# Reading a minibinder's interface with GreA

The target is GreA, a bacterial transcription elongation factor, here from the Bacteroidota/Chlorobiota group. The site combines short helices with neighboring strands and loops, and the binder is a helical protein of 83 residues. All structures and binding effects here are computed, not measured, and may be mistaken.

Target sequence: MAQEIIYLTAEGYKKIKDELEHMRSVERPAISAAIAEARDKGDLSENAEYDAAREAQGLLEMRIAKLEDTMANARVIDESKIDKSKVQILSKVTLLNHNNQKQMTYTIVAEHEANLREGKLAIGTPIAKALLGRKKGDRVDVEVPAGTIHFEILDISI

Starting binder: SNYSPREIRRQVLLMKAMIKVFRRMGEEYAESIIEDFEEIVEETEETGEITEEDLEFIENVYEVVPPSPEELQEIEDYVEENQ

A model of the two together, with the target as the first chain:
């Protein structure tokens, strides 16, 4: 069956790689040391420091596993081949919501680079999927429980 | 803020319900949204205020990641039960 391929910029790939190495070489040993130190204090049943360290270890290992999977399925895209005439990864898209006349601007990014508050919209979101391949001036309708949101693409840049 | 304490609490509960929905969804893109909601909830509970910027963010989430009708009902039920 098809594996899910994760497309990243060269810069995004390097950032994930560097983050993963930091977790493995710095954060993992630090948490292991914190657990060992808390254990040396005795009475583990009433040790909040030990409980917190064990929880942090579990969360860190989950984060590491996710990034390892991302790296295993990653393909680096050739940024020089980005077509600015249509919406794709790295496109900075300005939208007009015709229902309320508000404008919004999003940069389409890989899942791990997503930050909606900073205007970085993950490529896997419903609206990003509806925008992919579209051109300046296109109308894009998004169905929501309250009705249809009518977007228009005002600009595509990088 | 021009919002009553009751409305502010409603927004906090709304975000908490959305966090539950997004965690169950399991999508990587939702993790940054969860983190942002958690930060807003913490700040709002500490200050008793919610900004227009934060309210616009909540609205934007609905536009870019619209909940299913079933998920919307779950969110509404949670808010009613805890308000």
């Amino acid at each position: 069956m098809a594996q899910e391929i994760i497309y990243l910029t060269a810069e995004g790939y390097k950032k994930i790689k560097d983050e993963l190495e930091h977790m493995r070489s710095v954060e993992r040993p630090a948490i292991s040391a914190a657990i060992a130190e808390a254990r040396d204090k005795g009475d583990l049943s009433e040790n909040a420091e030990y409980d917190a360290a064990r929880e942090a270890q579990g969360l860190l290992e989950m984060r590491i596993a996710k990034l390892e999977d991302t790296m295993a399925n990653a393909r680096v895209i050739d940024e020089s081949k980005i077509d600015k005439s249509k919406v794709q990864i790295l496109s900075k898209v300005t939208l007009l919501n015709h229902n309320n006349q508000k404008q919004m601007t999003y940069t389409i990014v890989a899942e791990h680079e997503a930050n909606l508050r900073e205007g970085k919209l993950a490529i896997g979101t419903p609206i990003a999927k509806a925008l992919l391949g579209r051109k300046k001036g296109d109308r894009v309708d998004v169905e929501v429980p309250a009705g249809t949101i009518h977007f228009e693409i005002l600009d595509i840049s990088i | 803020s021009n919002y009553s304490p009751r409305e502010i609490r409603r927004q906090v509960l709304l975000m908490k319900a959305m966090i539950k929905v997004f965690r169950r969804m399991g999508e990587e893109y939702a993790e940054s949204i969860i983190e942002d909601f958690e930060e807003i909830v913490e700040e709002t509970e500490e200050t008793g205020e919610i900004t227009e910027e934060d309210l616009e963010f909540i609205e934007n989430v609905y536009e870019v990641v619209p909940p299913s009708p079933e998920e919307l009902q779950e969110i509404e039920d949670y808010v009613e039960e805890n308000q």

Each trial alters the reference, meaning the best design so far, and is compared with it. Substitutions always refer to the binder.

## Trial 1

E39K reverses a charge that grazes target Arg117, while F57Y adds a hydroxyl to a ring resting against target Leu116 and Arg117. The ranking is essentially unchanged, so the starting design remains the reference. Tyr57 keeps both partners, suggesting room for the hydroxyl. Lys39 finds no lasting partner, and binder Ser32 loses its hydrogen bond to the target's Ala114 backbone.

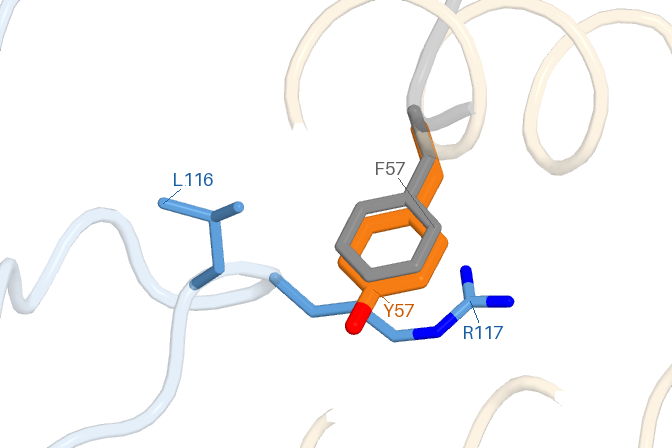
F57Y beside target Leu116 and Arg117, with the old side chain gray, the new one orange and target residues blue. Dashes in these pictures mark polar contacts in a single prediction; the discussion ignores those that don't recur across predictions.

## Trial 2

S32Y replaces that hydrogen-bonding serine, and N60W an asparagine brushing target Met104, Tyr106 and Leu116. I40D and P66H change residues lying against target Arg117 and target Pro126 and Val144, respectively. The variant ranks far lower, with no reliable placement on the target. The larger rings may crowd the interface.

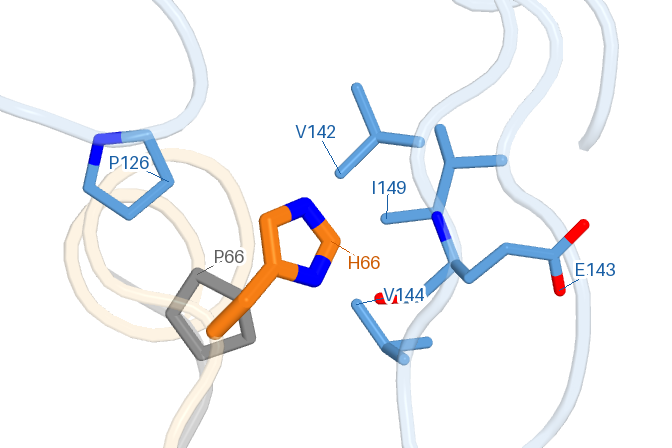
P66H overlaid on the earlier pose, near target Pro126 and Val144.

## Trial 3

V64W enlarges a valine nestled among target Tyr106, Leu116, Leu121 and Ile127. E63L removes a glutamate that hydrogen-bonds to target Asn97 and touches Ile149. I40E alters a contact with target Arg117, and Y62I a glancing one with Val144. Predicted affinity is much lower, and the binding position is uncertain. Tryptophan may overfill the valine's hydrophobic niche, though the other substitutions could contribute.

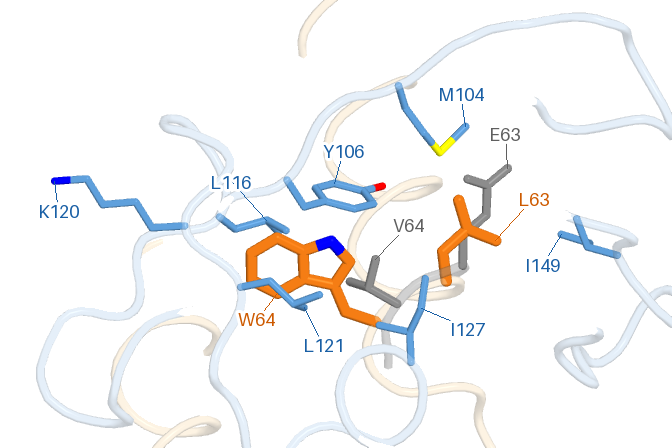
V64W and E63L amid target Tyr106, Leu116, Leu121 and Ile149.

## Trial 4

Two loop residues change: E27I, with no stable target contact, and P67V, where proline skims target Pro145. This design ranks higher and becomes the reference, carrying both substitutions forward.

Val67 now packs against target Pro145, while Ile27 remains unengaged. Binder Val64 gains target Thr125, although binder Tyr29 loses target Glu111 and Gly124. Closer nonpolar packing could explain the gain, but neither substitution is tested alone.

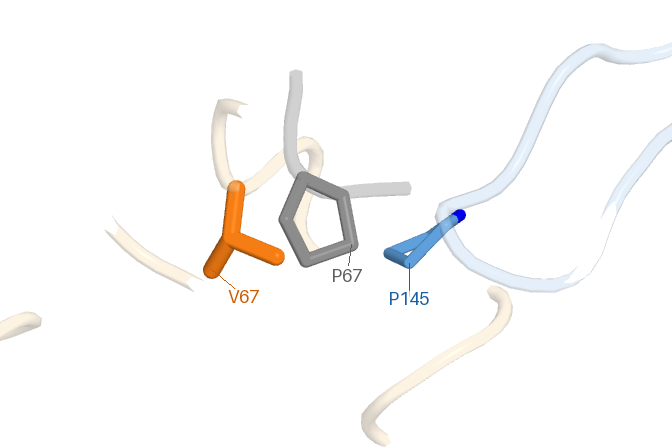
P67V beside target Pro145.

## Trial 5

E56W replaces a glutamate now without a steady partner, and N60W an asparagine just reaching target Leu116. The pair is computed to be strongly unfavorable, and no dependable complex emerges. Two bulky indoles a turn apart may hold the binder's third helix off the surface.

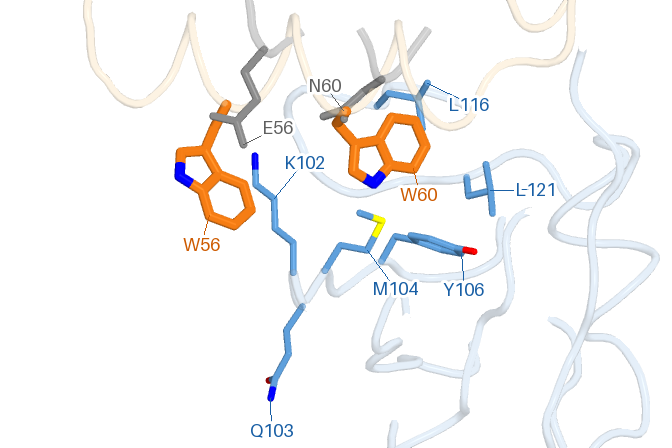
N60W and E56W near target Lys102, Met104, Tyr106 and Leu116.

## Trial 6

E28A trims a glutamate lying against target Glu111 and His112. It comes with E53Y and N60H, at faint contacts with target Arg117 and Leu116 respectively, and E56N, at an unengaged position. The result scores far below the reference, without a credible pose. Alanine's shorter reach is one possible cause.

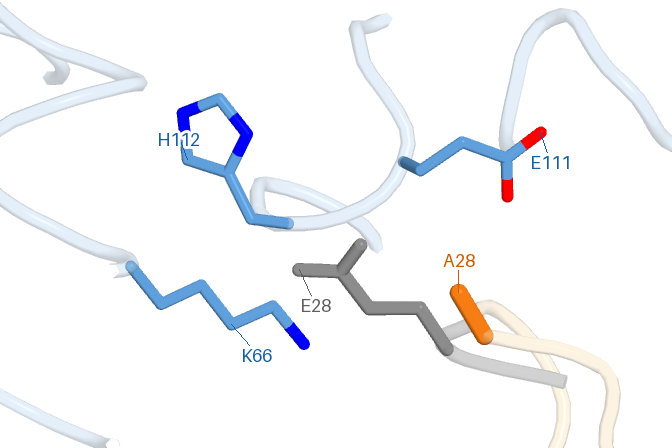
E28A near target Lys66, Glu111 and His112.

## Trial 7

Y29L removes a ring covering target Ala122 and Thr125, and S32Y the serine bonded to target Ala114. I33L and E63V change residues touching target Leu116 and Ile149, respectively. This combination ranks much worse and cannot be placed with confidence. Reshaping several neighbors on the second helix may spoil its fit.

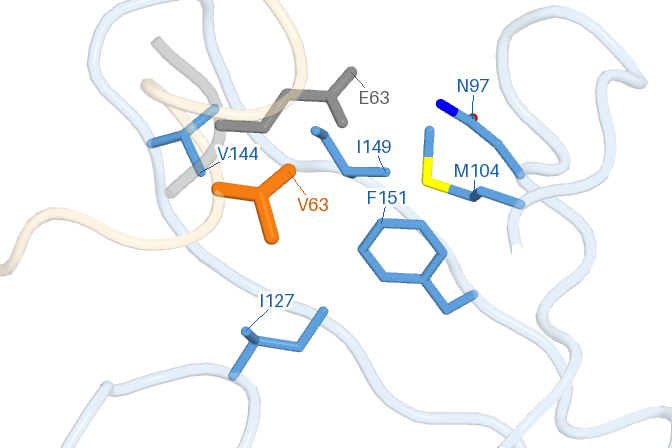
E63V near target Asn97, Met104 and Ile149.

## Trial 8

S32T adds a methyl to the serine bonded to target Ala114, and F57W expands the ring against target Leu116 and Arg117. Predicted affinity is far lower, leaving the pose unresolved. Both substitutions preserve chemical character, so shape is the likelier problem.

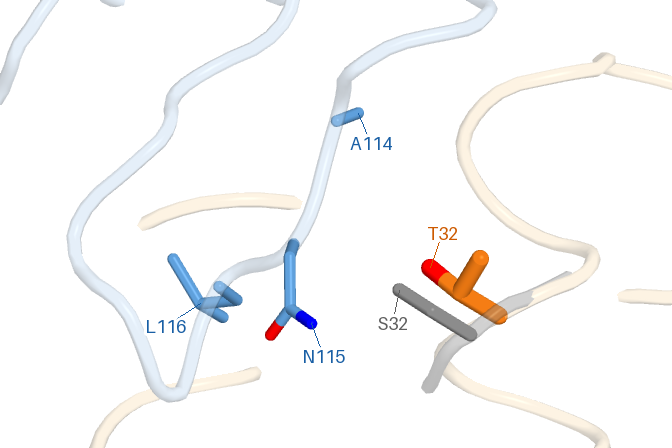
S32T beside target Ala114, Asn115 and Leu116.

## Trial 9

E28Q neutralizes the side chain against target Glu111 and His112, while Y29W enlarges the ring over target Ala122 and Thr125. The design ranks far lower, with no trustworthy docking. The indole may fit poorly, or the glutamate's charge may matter near the histidine.

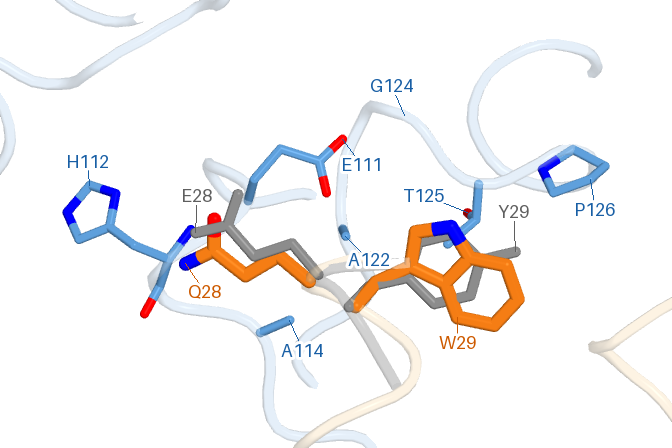
Y29W and E28Q near target Glu111, His112, Ala122 and Thr125.

## Trial 10

S32N exchanges the hydroxyl bonded to target Ala114 for an amide, and E53D shortens a marginal contact with target Arg117. The variant scores well below the reference.

Asn32 only brushes target Ala114 and Asn115, Asp53 has no steady partner, and binder Glu31 loses its salt bridge to target Lys66. Serine's short hydroxyl seems better placed to reach the backbone than an amide.

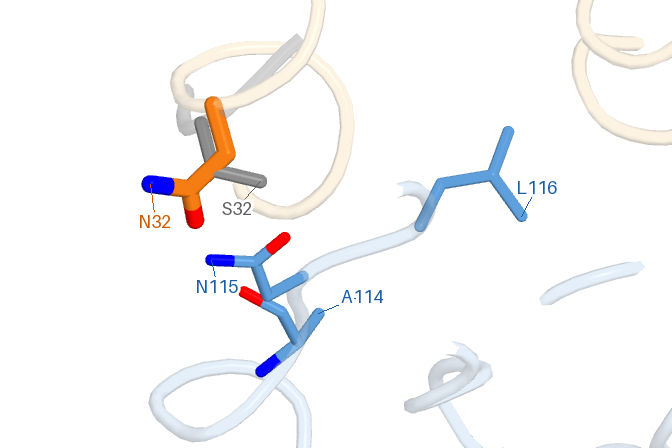
S32N alongside target Ala114, Asn115 and Leu116.

## Trial 11

E53R reverses a charge at the fringe of target Arg117. V64H replaces the valine against target Leu116, Leu121 and Thr125. Together they are computed to be highly unfavorable, yielding no convincing pose. Repulsion between arginines and a polar ring in a greasy niche are both plausible causes.

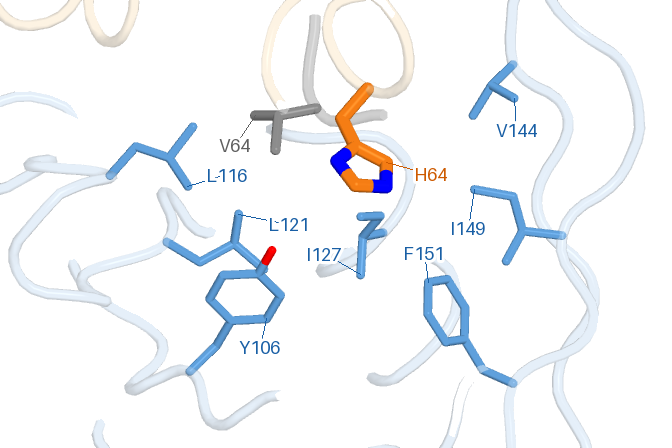
V64H overlaid on the earlier pose, among target Tyr106, Leu116, Leu121 and Ile127.

## Trial 12

Y29F strips the hydroxyl from the ring on target Ala122 and Thr125. D36E lengthens a residue against target Arg117, D54S removes a salt bridge to it, and Y62D changes a light contact with target Val144 and Pro145. The design ranks far worse, its placement uncertain. The missing salt bridge is a suspect, but nothing isolates it.

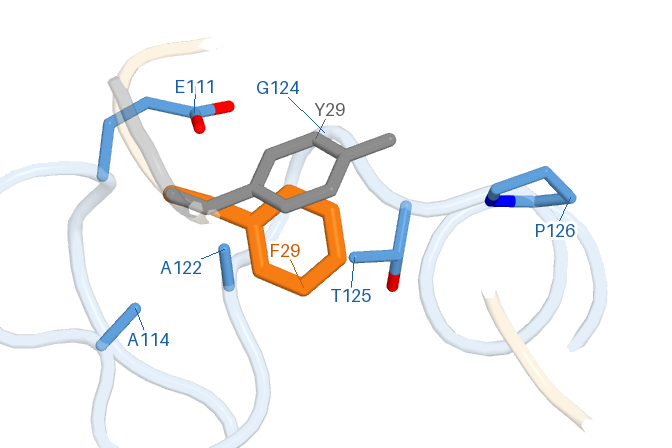
Y29F overlaid on the earlier pose, near target Ala122 and Thr125.

## Trial 13

Y29V shrinks the residue covering target Ala122 and Thr125, and Y62W enlarges the one skirting target Val144 and Pro145. Predicted affinity is sharply lower, and no reliable pose is found. Valine probably cannot span the surface that tyrosine covers.

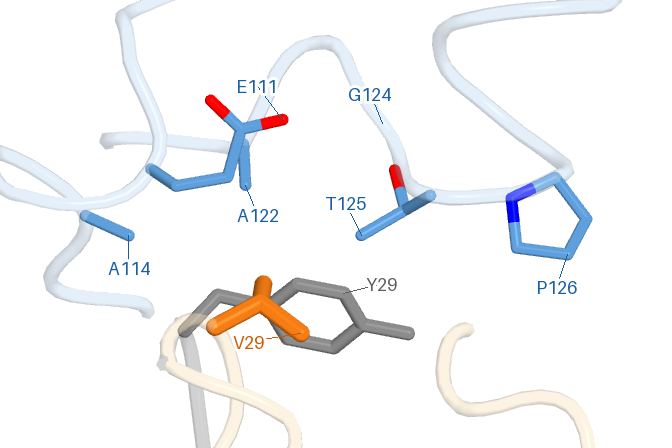
Y29V near target Glu111, Ala122 and Thr125.

## Trial 14

E28V and Y29L alter the neighbors touching target Glu111, His112, Ala122 and Thr125. I40L reshapes a contact with target Arg117, and P66Q one with target Pro126. The variant scores far below the reference and lacks a dependable pose. Lost packing or a looser loop without proline could be responsible.

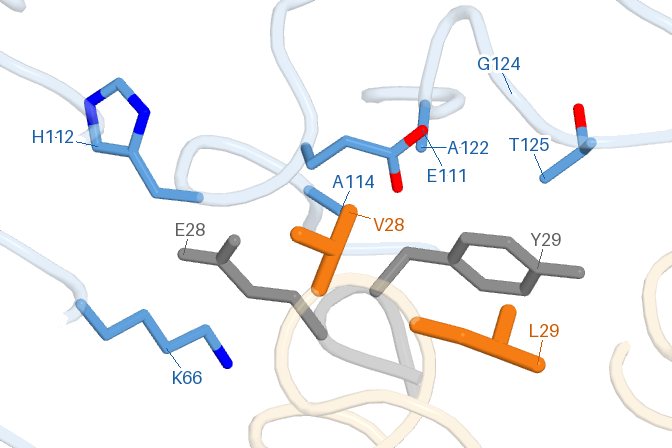
Y29L and E28V overlaid on the earlier pose, near target Glu111, His112, Ala122 and Thr125.

## Trial 15

E63M replaces the glutamate against target Ile149, and Y62Q the tyrosine grazing target Val144 and Pro145. I8V and E71Q change residues without steady target contacts. The design ranks better, and all four substitutions enter the new reference.

Met63 packs against target Met104 as well as Ile149, and binder Asn60 settles onto target Tyr106 and Leu116. Gln62 only brushes target Pro145, while Val8 and Gln71 remain unengaged. A flexible, nonpolar methionine plausibly suits this hydrophobic patch, although the gain belongs to the whole set.

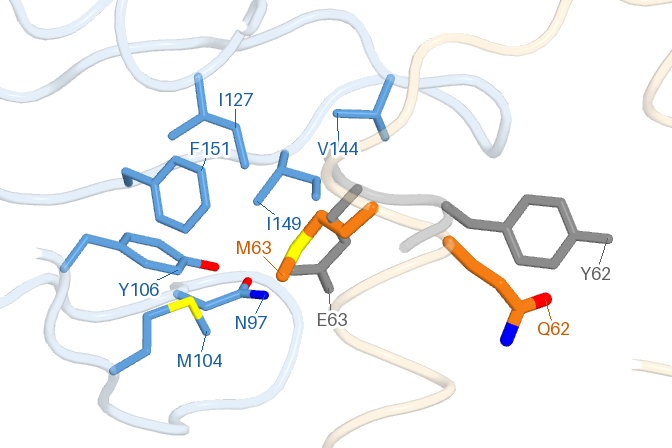
E63M and Y62Q near target Met104, Val144 and Ile149.

## Trial 16

Y29L and F57L swap aromatic rings for leucines, the first over target Ala122 and Thr125, the second against target Leu116 and Arg117. The pair ranks much lower.

The binder shifts, and Leu29 loses steady contact, though Leu57 keeps its partners. Binder Gln62 and Met63 gain packing, but the Ser32 hydrogen bond goes, as do contacts from Glu28 and Ile40. The rings may help hold the helices in register.

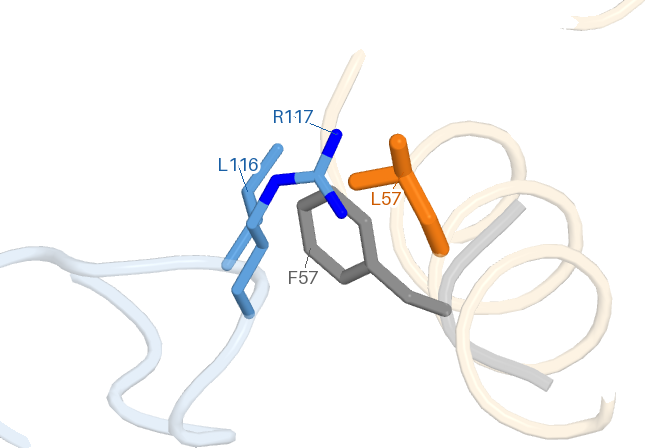
F57L beside target Leu116 and Arg117.

## Trial 17

Y29R replaces the ring on target Ala122 and Thr125, and I33V shortens a contact with target Leu116. D54L removes the salt bridge to target Arg117, while N60Q extends a residue touching target Leu116 and hydrogen-bonded to Tyr106. Predicted affinity is much lower.

In a shifted pose, Arg29 pairs with target Glu111, and other salt bridges form to target Arg117 and Lys102. Gln60 keeps its hydrogen bond, but Val33 and Leu54 disengage and binder Ser32 loses its bond. Exposed ion pairs apparently cannot replace the original fit.

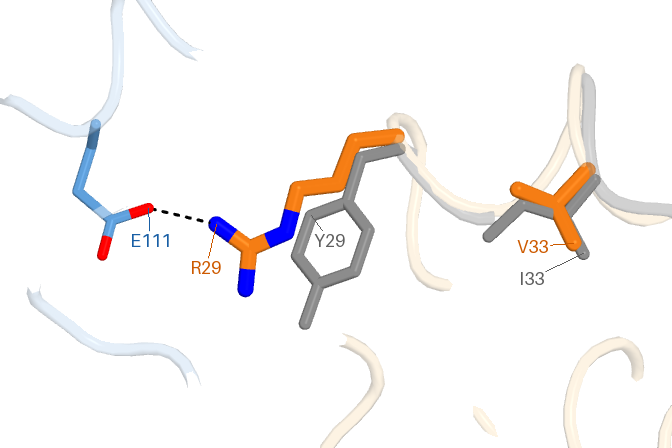
Y29R and I33V near target Glu111, with the old binder overlaid on the new pose.

## What the predictions favor

The best design comes from trial 15 and carries I8V, E27I, Y62Q, E63M, P67V and E71Q. It ranks far above the start, with a confidently predicted interface.

Final binder: SNYSPREVRRQVLLMKAMIKVFRRMGIEYAESIIEDFEEIVEETEETGEITEEDLEFIENVQMVVPVSPEQLQEIEDYVEENQ

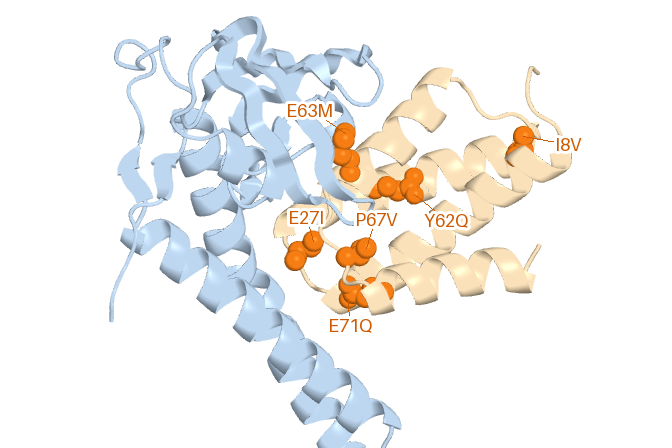
The final complex, with the target pale blue, the binder pale orange and substituted side chains as orange spheres.

Every trial combines substitutions, so preferences at single positions are inferences. The predictions favor nonpolar packing around target Leu116, supplied by binder Ile33, Val64 and Phe57, where tyrosine also appears tolerated. Binder Met63 covers target Met104 and Ile149, while binder Pro66 and Val67 meet target Pro126 and Pro145. Binder Tyr29 lies over target Ala122 and Thr125, and every variant replacing it ranks far lower.

The favored polar contacts are binder Ser32 to the target's Ala114 backbone, Glu28 to target His112, Asn60 to target Tyr106 and Glu59 to target Lys102. Target Arg117 takes a salt bridge from binder Asp54, with packing from Asp36 and Ile40.

The predictions argue against enlarging binder positions 32 and 64, placing bulky rings at 60, losing the acid at 54, or trading close packing for extra salt bridges.